# Nanobody mutations against an HMA domain-containing protein from Pseudomonadota

Target sequence: MYHLNVEDVTCGHCAATVEKAVKAADPKAKVAVNLEAKTASIESDIGPDVFIAAIEDAGYRASFKKSCCSHVD

Starting nanobody, numbered sequentially rather than by an antibody scheme: EVQLVESGGRLVRTGGSLRLSCAASGLTSDNYVSSWFRQAPGKEREVVADIYIRIGSTWHADFVKGRFTISRDNAKNTVYLQMNSLKPEDTAVYYCARVYFAGGIAEWHWGQGTQVTVSS

Modelled complex:
């Protein structure tokens, strides 16, 4: 499961465009876009930079979400 | 047509190091992601690391984190996988792949694989 920040995703159409870009890179991927958090969560057997590149090709800026490991090891 | 050639796989002892290379030829762009995958006998292929060349973003799978490092030499159109602290469970055929993006289309290219064997 990969968690990406996606800038400028503010509506359902934007979410659908991001999902389409993810599926173009890996049709077997499972993707969920959270409009409130401006994130995409992706389950896939390929690496997450592929999805960053795919989302950027679709016109949105994507990056890794900062680690959720705020807890001690 | 893009062609990928892996090199550097060989037999090493546990704790050893290797560097794999993936050189590309043919018409290319800088809008691509290069990935390393591995497949051990009887197992499914798994992604090890990737790099998005245009922005320099890198990622490593948790099972190799701190041991393997993906890097690039853009002048040689080559991507590397530095493998340190090798374990017998790292034994596999390692494949490089590239995916190029243009207009919402992803084009995948694969190398033929290079064998890495880690002995105890």
């Amino acid at each position: 499961m990969y968690h990406l920040n996606v800038e400028d995703v503010t509506c359902g159409h934007c979410a659908a465009t991001v999902e389409k870009a993810v599926k173009a890179a890996d049709p077997k991927a499972k993707v969920a876009v959270n409009l409130e958090a401006k994130t995409a969560s992706i389950e896939s057997d390929i690496g997450p930079d592929v999805f960053i590149a795919a989302i950027e090709d679709a016109g949105y800026r994507a990056s890794f979400k900062k680690s959720c490991c705020s807890h001690v090891d | 047509e893009v062609q990928l050639v892996e090199s550097g796989g060989r037999l090493v002892r546990t704790g050893g190091s290797l560097r794999l290379s993936c050189a590309a030829s043919g018409l290319t762009s800088d809008n691509y992601v290069s990935s390393w995958f591995r497949q051990a006998p009887g197992k499914e292929r798994e992604v090890v690391a990737d790099i998005y060349i245009r922005i320099g973003s890198t990622w490593h799978a948790d099972f190799v984190k701190g041991r393997f490092t993906i890097s690039r030499d853009n002048a040689k159109n080559t991507v590397y996988l530095q493998m340190n602290s090798l374990k017998p469970e790292d034994t596999a055929v390692y494949y490089c792949a590239r995916v190029y993006f243009a207009g919402g289309i992803a084009e995948w290219h694969w190398g033929q694989g290079t064998q890495v064997t880690v002995s105890s």

The structures and effects described here all come from a prediction model, not from measurement, and real binding may differ.

## CDR2 and the end of CDR3

The first mutant, Tyr52His in the nanobody's CDR2, is predicted to bind worse than the starting design. Tyr52 lies against Asp49, Ile52 and Ala53 on a target helix, whereas histidine reaches only Ala53. Elsewhere, binder Phe101 gains target Ala25, and binder Val47 loses target Gly47. The smaller ring probably covers too little of the helix, and the starting sequence remains the working design.

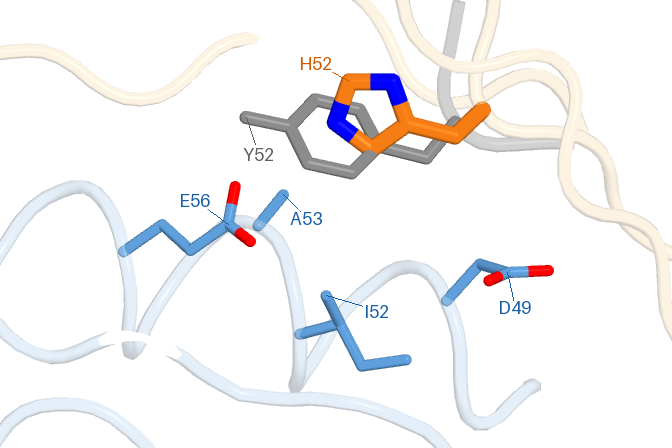
Tyr52His, with the old side chain in gray, the new one in orange, and target Asp49, Ile52, Ala53 and Glu56 in blue. The close-ups each come from a single predicted structure, whose polar contacts are dashed; some don't hold up in repeat predictions, and the text doesn't count them.

With Asp50Lys, also in CDR2, predicted binding is much weaker. Asp50 rests against target Gly47 and Asp49 and hydrogen-bonds to the Asp49 backbone, which brings two negative charges close together. Lysine might seem a better partner for Asp49, but the mutant cannot be placed reliably on the target. A short hydrogen-bond acceptor may matter more here than opposite charges.

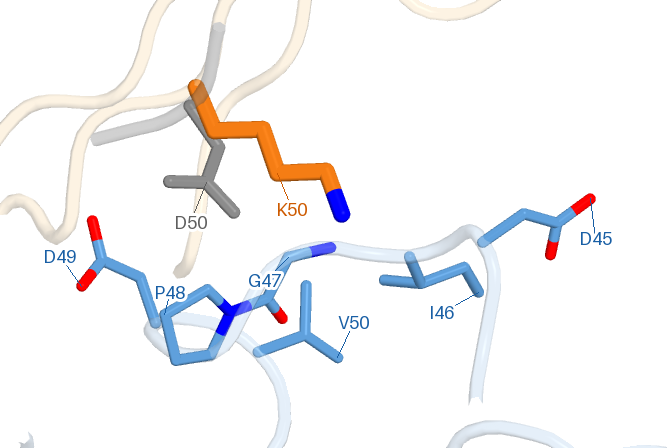
Asp50Lys beside the target stretch from Asp45 to Val50.

Ile55Leu in CDR2, together with Ala106Ser in CDR3, outperforms the working design in silico. Ile55 only grazes target Ile52 and Glu56, while leucine settles against Glu56. Ala106 brushes target Ala24 and Ala25, and serine has no lasting contact. Within CDR3, Gly103 gains a backbone hydrogen bond to target Asp57 and Ile105 meets target Ala25, although Phe101 leaves target Val50. Either mutation could be responsible for the gain, and both enter the working design.

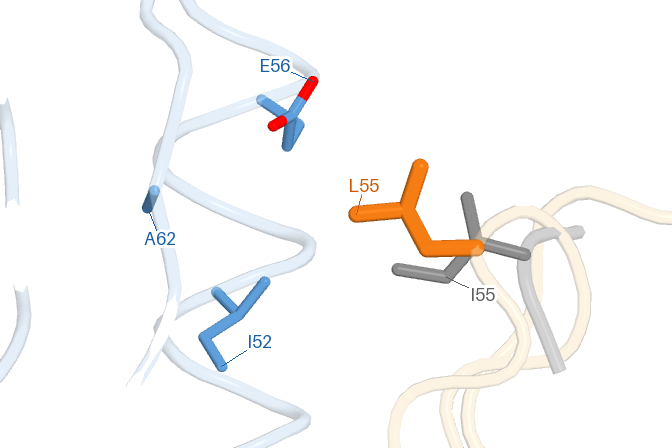
Ile55Leu with target Ile52, Glu56 and Ala62.

Leu55Gly combined with the CDR3 mutation Trp108Phe leaves predicted binding essentially unchanged. Glycine gives up the contact with target Glu56, which instead forms a hydrogen bond with binder Tyr52. Phe108 touches target Ile46 as well as tryptophan's partner Val50, and binder Gly103 loses its bond to target Asp57. The gains and losses may cancel, and neither mutation is kept.

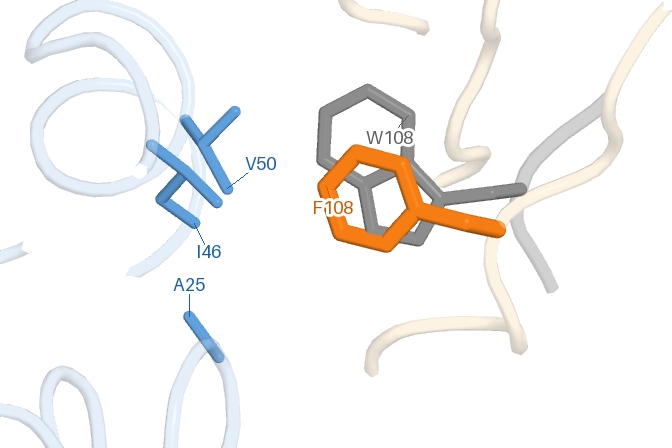
Trp108Phe with target Ala25, Ile46 and Val50.

## The loops along the target helix

Pairing Val33Thr in CDR1 with Ala102Phe in CDR3 greatly reduces predicted binding. Val33 sits against target Asp49 and Val50, while Ala102 hardly reaches target Asp57. The mutant has no dependable modelled position, so its contacts are unknown. A hydroxyl beside the nonpolar Val50, a bulky ring near Asp57, or both could be the cause.

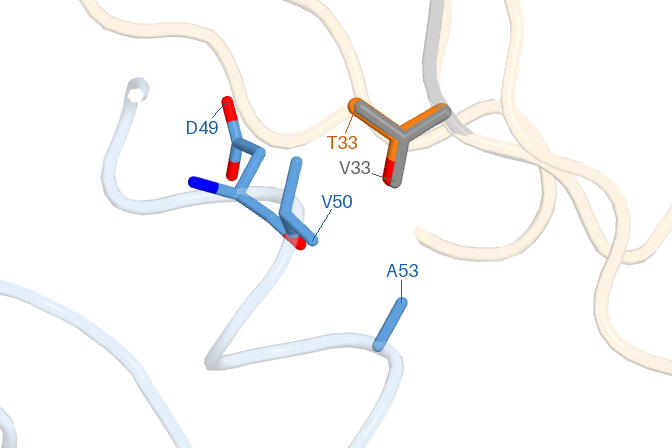
Val33Thr laid onto the working design's pose, with target Asp49, Val50 and Ala53.

The double mutant Tyr52His and Leu55His is predicted to bind far worse. His52 only skims target Ala53 and Glu56, and His55 only skims Glu56, so the helix loses the packing of both tyrosine and leucine. In CDR3, Gly103 and Ile105 lose target Asp57 and Ala25 respectively, while Phe101 reaches Ala25 and Ser106 bonds to the target Ala24 backbone. Those additions apparently cannot make up for a looser CDR2.

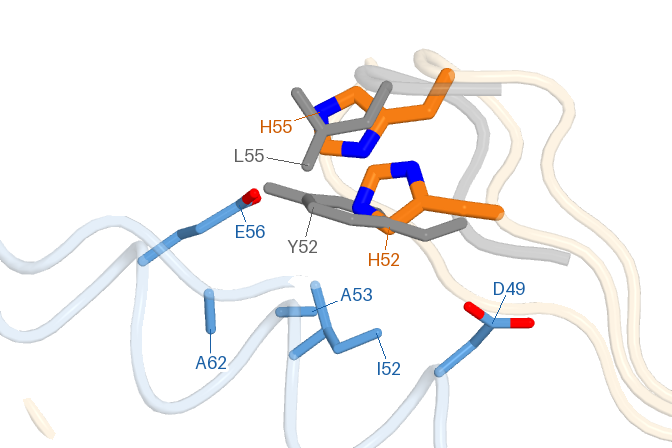
Tyr52His and Leu55His with target Asp49, Ile52, Ala53, Glu56 and Ala62.

Tyr52Asn on its own underperforms by a wide margin in silico. Of tyrosine's contacts with target Asp49, Ile52 and Ala53, only a faint touch on Asp49 survives. Binder Ser57 also loses its hydrogen bond to Asp49, and the CDR3 contacts rearrange. As with histidine, this suggests that a smaller polar group cannot replace tyrosine's broad face on the helix.

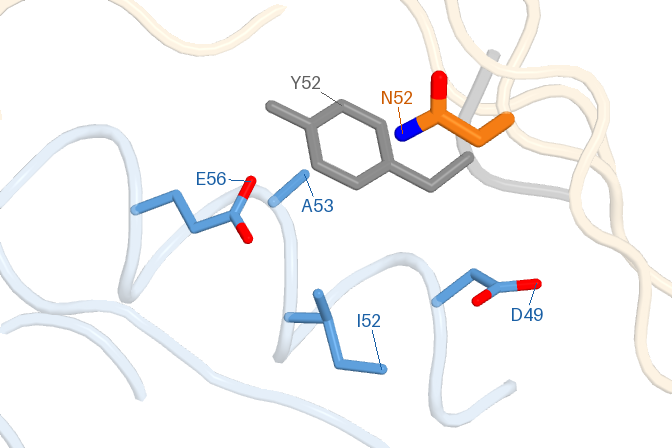
Tyr52Asn with target Asp49, Ile52, Ala53 and Glu56.

Tyr52Ser with Leu55Gly gives weaker predicted binding. Serine keeps target Asp49 but not Ile52 or Ala53, and glycine has no side chain to lay against target Glu56. Binder Gly103 and Ile105 again lose their partners, while Phe101 regains target Val50 and Trp108 bonds to the target Ala25 backbone. Lost helix coverage is a likely cause, though the contacts do not establish why the penalty is milder than with asparagine.

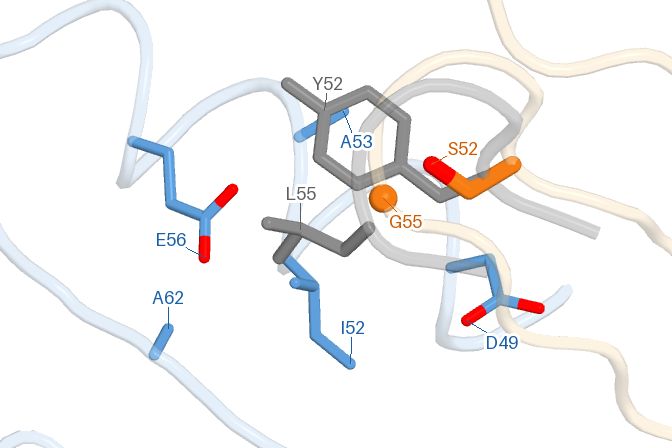
Tyr52Ser and Leu55Gly with target Asp49, Ile52, Ala53, Glu56 and Ala62.

## Around target Gly47 and Asp49

When Asp50Tyr and Leu55Arg are made together, predicted binding is sharply reduced. The model finds no convincing arrangement to replace the one in which Asp50 meets target Gly47 and Asp49 and Leu55 meets target Glu56. Arginine could in principle pair with that glutamate, but tyrosine may be too large to sit so near the target backbone. The two effects cannot be separated.

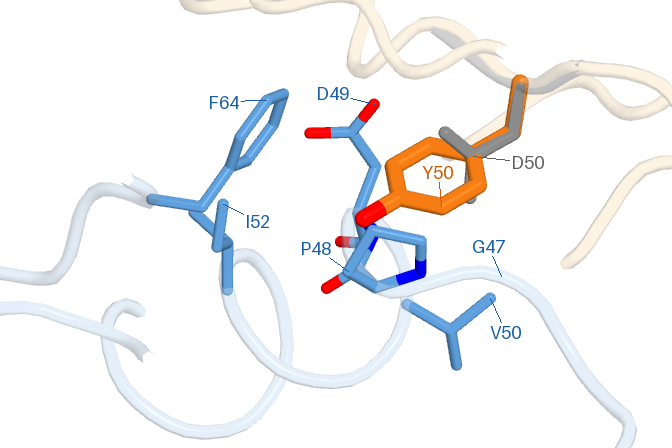
Asp50Tyr laid onto the working design's pose, with target Gly47 to Val50, Ile52 and Phe64.

A mutant carrying Asp50Gln and Gly103Lys is predicted to bind worse. Glutamine keeps aspartate's contacts, removes the like-charge pairing and adds a hydrogen bond to the target Ile46 backbone. In CDR3, Lys103 retains glycine's backbone bond to target Asp57. Binder Tyr52 and Phe101 gain contacts, but Trp59 loses target Gly47 and Ile105 loses target Ala25. The contacts at the mutated positions do not explain the decline.

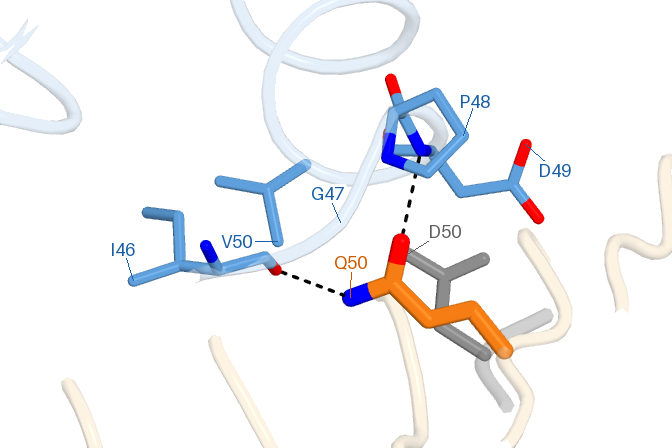
Asp50Gln beside the target stretch from Ile46 to Val50.

Asp50Met plus Trp108Phe strongly underperforms in silico, and no trustworthy complex emerges. Methionine is poorly suited to replace aspartate's hydrogen bond to the target Asp49 backbone, and phenylalanine offers a smaller ring to target Val50. Because Trp108Phe is tolerated alongside Leu55Gly, position 50 is the likelier cause, though methionine is not tested alone.

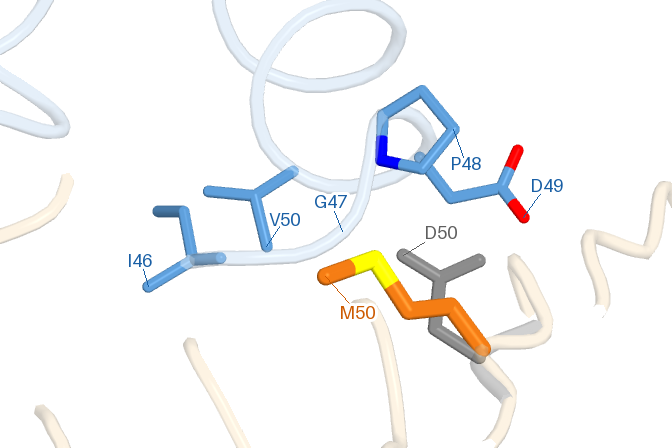
Asp50Met laid onto the working design's pose, with target Ile46 to Val50.

For Ser57Tyr in CDR2, predicted binding is improved. Serine's hydrogen bond to target Asp49 gives way to a ring lying against target Ile52 on the helix and Ser63 in a nearby loop. Covering this wider, partly nonpolar surface seems to be worth more than the polar contact it replaces. Tyr57 joins Leu55 and Ser106 in the working design.

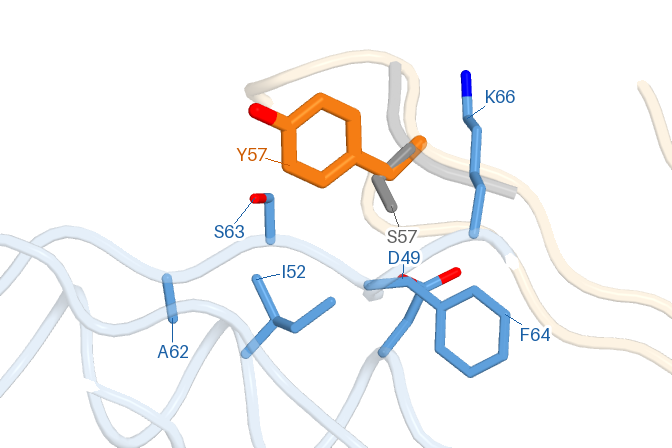
Ser57Tyr with target Asp49, Ile52, Ala62, Ser63, Phe64 and Lys66.

## CDR1 and CDR3 opposite target Val50 and Asp57

The CDR1 mutations Val33Tyr and Ser35Asp together make predicted binding much weaker. In the working design, Val33 fits against target Asp49 and Val50, and Ser35 lightly touches Val50. The mutant's placement is too uncertain to read contacts from. Tyrosine may crowd the helix, and aspartate would bring a charge next to a nonpolar side chain, so either could contribute.

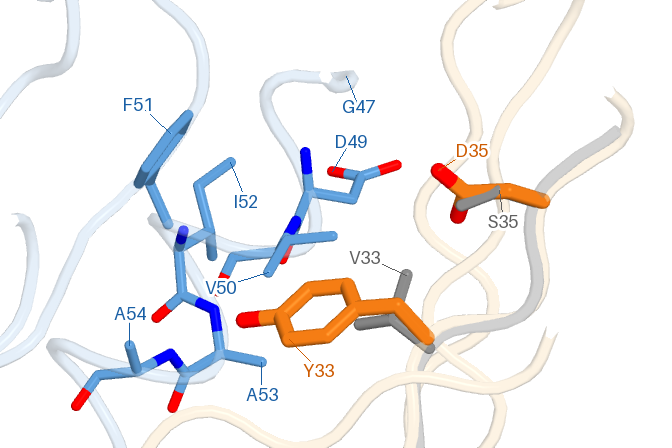
Val33Tyr and Ser35Asp laid onto the working design's pose, with target Gly47 and Asp49 to Ala54.

Val33Ile alone is predicted to bind far worse. Isoleucine keeps target Asp49 and Val50 and even reaches Ala53. However, binder Leu55 loses target Glu56, Tyr57 loses target Ser63, and Gly103 loses its bond to target Asp57. One extra carbon may be enough to hold the helix away from the surrounding loops, so a local gain can cost contacts across the interface.

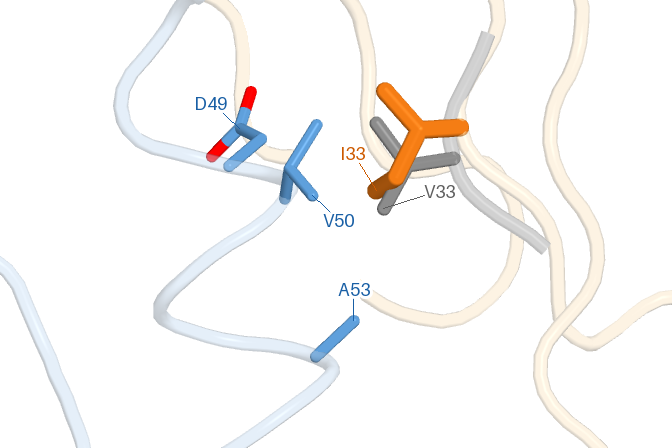
Val33Ile with target Asp49, Val50 and Ala53.

Ala102Asp in CDR3 heavily reduces predicted binding. Alanine sits just within reach of target Asp57, and with aspartate the model settles on no credible complex. Repulsion between the two carboxylates is a plausible reason, particularly as the neighbouring binder Gly103 and Gly104 make backbone hydrogen bonds to that same Asp57.

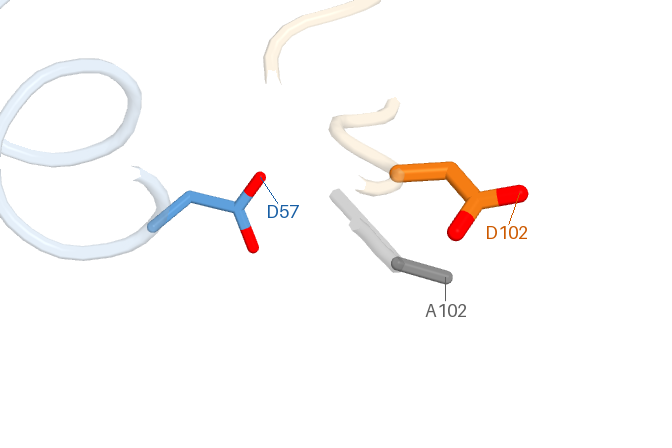
Ala102Asp with target Asp57.

## The CDR2 face

With Tyr57Arg, the nanobody underperforms severely in silico. Arginine still lies against target Ile52 but loses Ser63, and it gains no salt bridge despite the acidic residues nearby. A flat ring probably suits this patch better than a flexible charged chain, although the small change in contacts does not fully account for so large a drop.

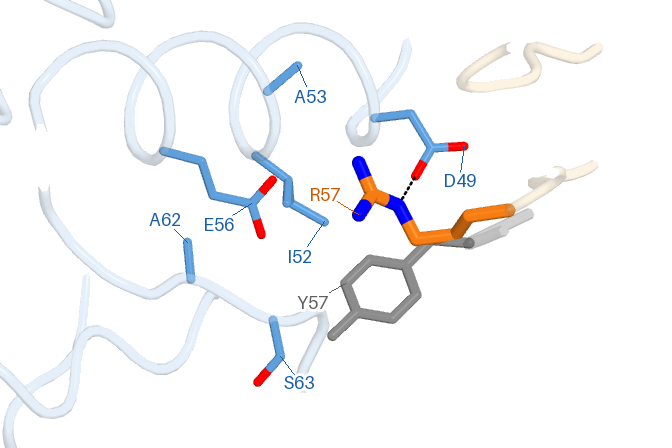
Tyr57Arg with target Asp49, Ile52, Ala53, Glu56, Ala62 and Ser63.

Combining Asp50Lys with Tyr52Val leaves predicted binding far weaker, with no reliable docked structure. The mutations remove both the carboxylate that bonds to the target Asp49 backbone and the ring that covers target Ile52 and Ala53. Lysine alone is already very damaging in the starting design, so this mutant says little about valine.

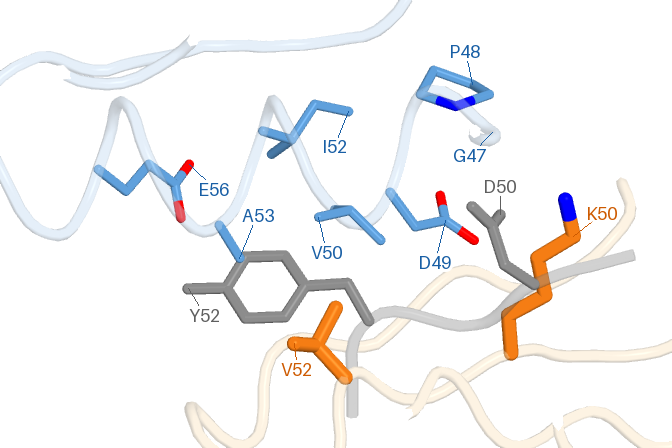
Asp50Lys and Tyr52Val with target Gly47 to Val50, Ile52, Ala53 and Glu56.

The Asp50Asn mutant is predicted to bind much worse. Asparagine is about the size of aspartate but neutral. It keeps the contacts with target Gly47 and Asp49 and adds a hydrogen bond to the target Ile46 backbone. Farther away, binder Ile105 leaves target Ala24 and Ala25, while Phe101 gains target Val50. The local contacts do not explain the result, but as with glutamine, removing an apparent charge clash brings no predicted benefit.

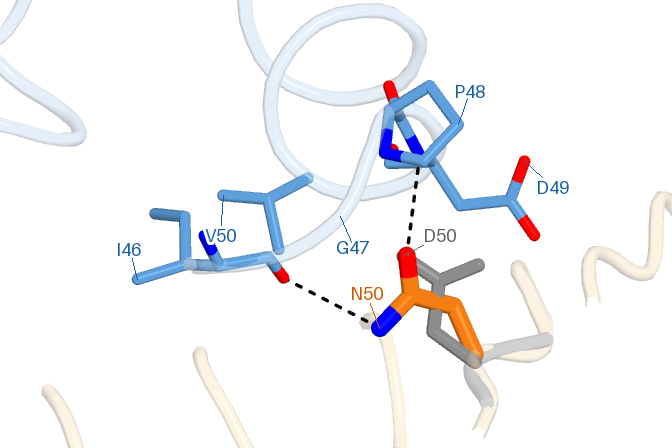
Asp50Asn beside the target stretch from Ile46 to Val50.

## The whole interface

The best design overall carries Ile55Leu, Ser57Tyr and Ala106Ser. It is predicted to bind better than the starting nanobody, and its interface is modelled with moderate confidence.

Final sequence: EVQLVESGGRLVRTGGSLRLSCAASGLTSDNYVSSWFRQAPGKEREVVADIYIRLGYTWHADFVKGRFTISRDNAKNTVYLQMNSLKPEDTAVYYCARVYFAGGISEWHWGQGTQVTVSS

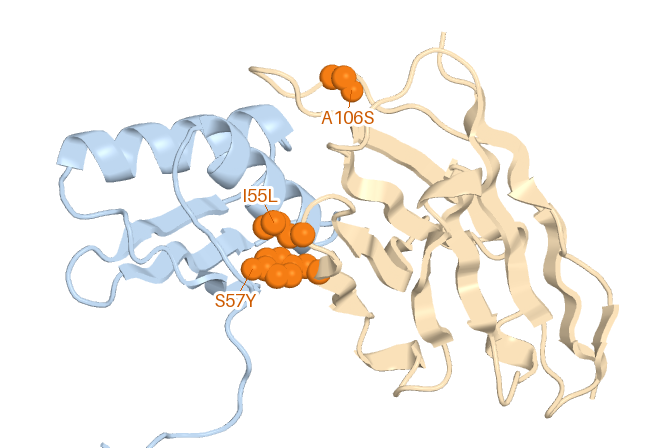
The final complex, with the target in pale blue, the nanobody in pale orange, and the side chains changed by Ile55Leu, Ser57Tyr and Ala106Ser as orange spheres.

The predictions favor a binder that covers the target helix from Asp49 to Asp57 and its adjoining loops, with aromatic rings in CDR2. Tyr52 spans target Asp49, Ile52 and Ala53, and Tyr57 bridges target Ile52 and Ser63, where it does better than serine or arginine. Trp59, which is never varied, lies against target Tyr2, Gly47, Pro48 and Phe64. Target Glu56 forms a salt bridge with binder Arg54 and touches Leu55, whose benefit is seen only together with Ser106.

Near the start of the helix, the predictions favor keeping two compact binder residues: Asp50, bonded to the target Asp49 backbone despite the like charge, and Val33, against target Asp49 and Val50. CDR3 supplies nonpolar side chains, with Val99 and Trp108 at target Val50, Phe101 at target Ala53 and Ala54, and Ile105 at target Ala24 and Ala25. The backbones of its Gly103 and Gly104 hold target Asp57.

The binder changes to avoid, on these predictions, are smaller side chains at position 52, extra bulk at 33, arginine at 57, a negative charge at 102, and replacing Asp50, even with a closely related amide.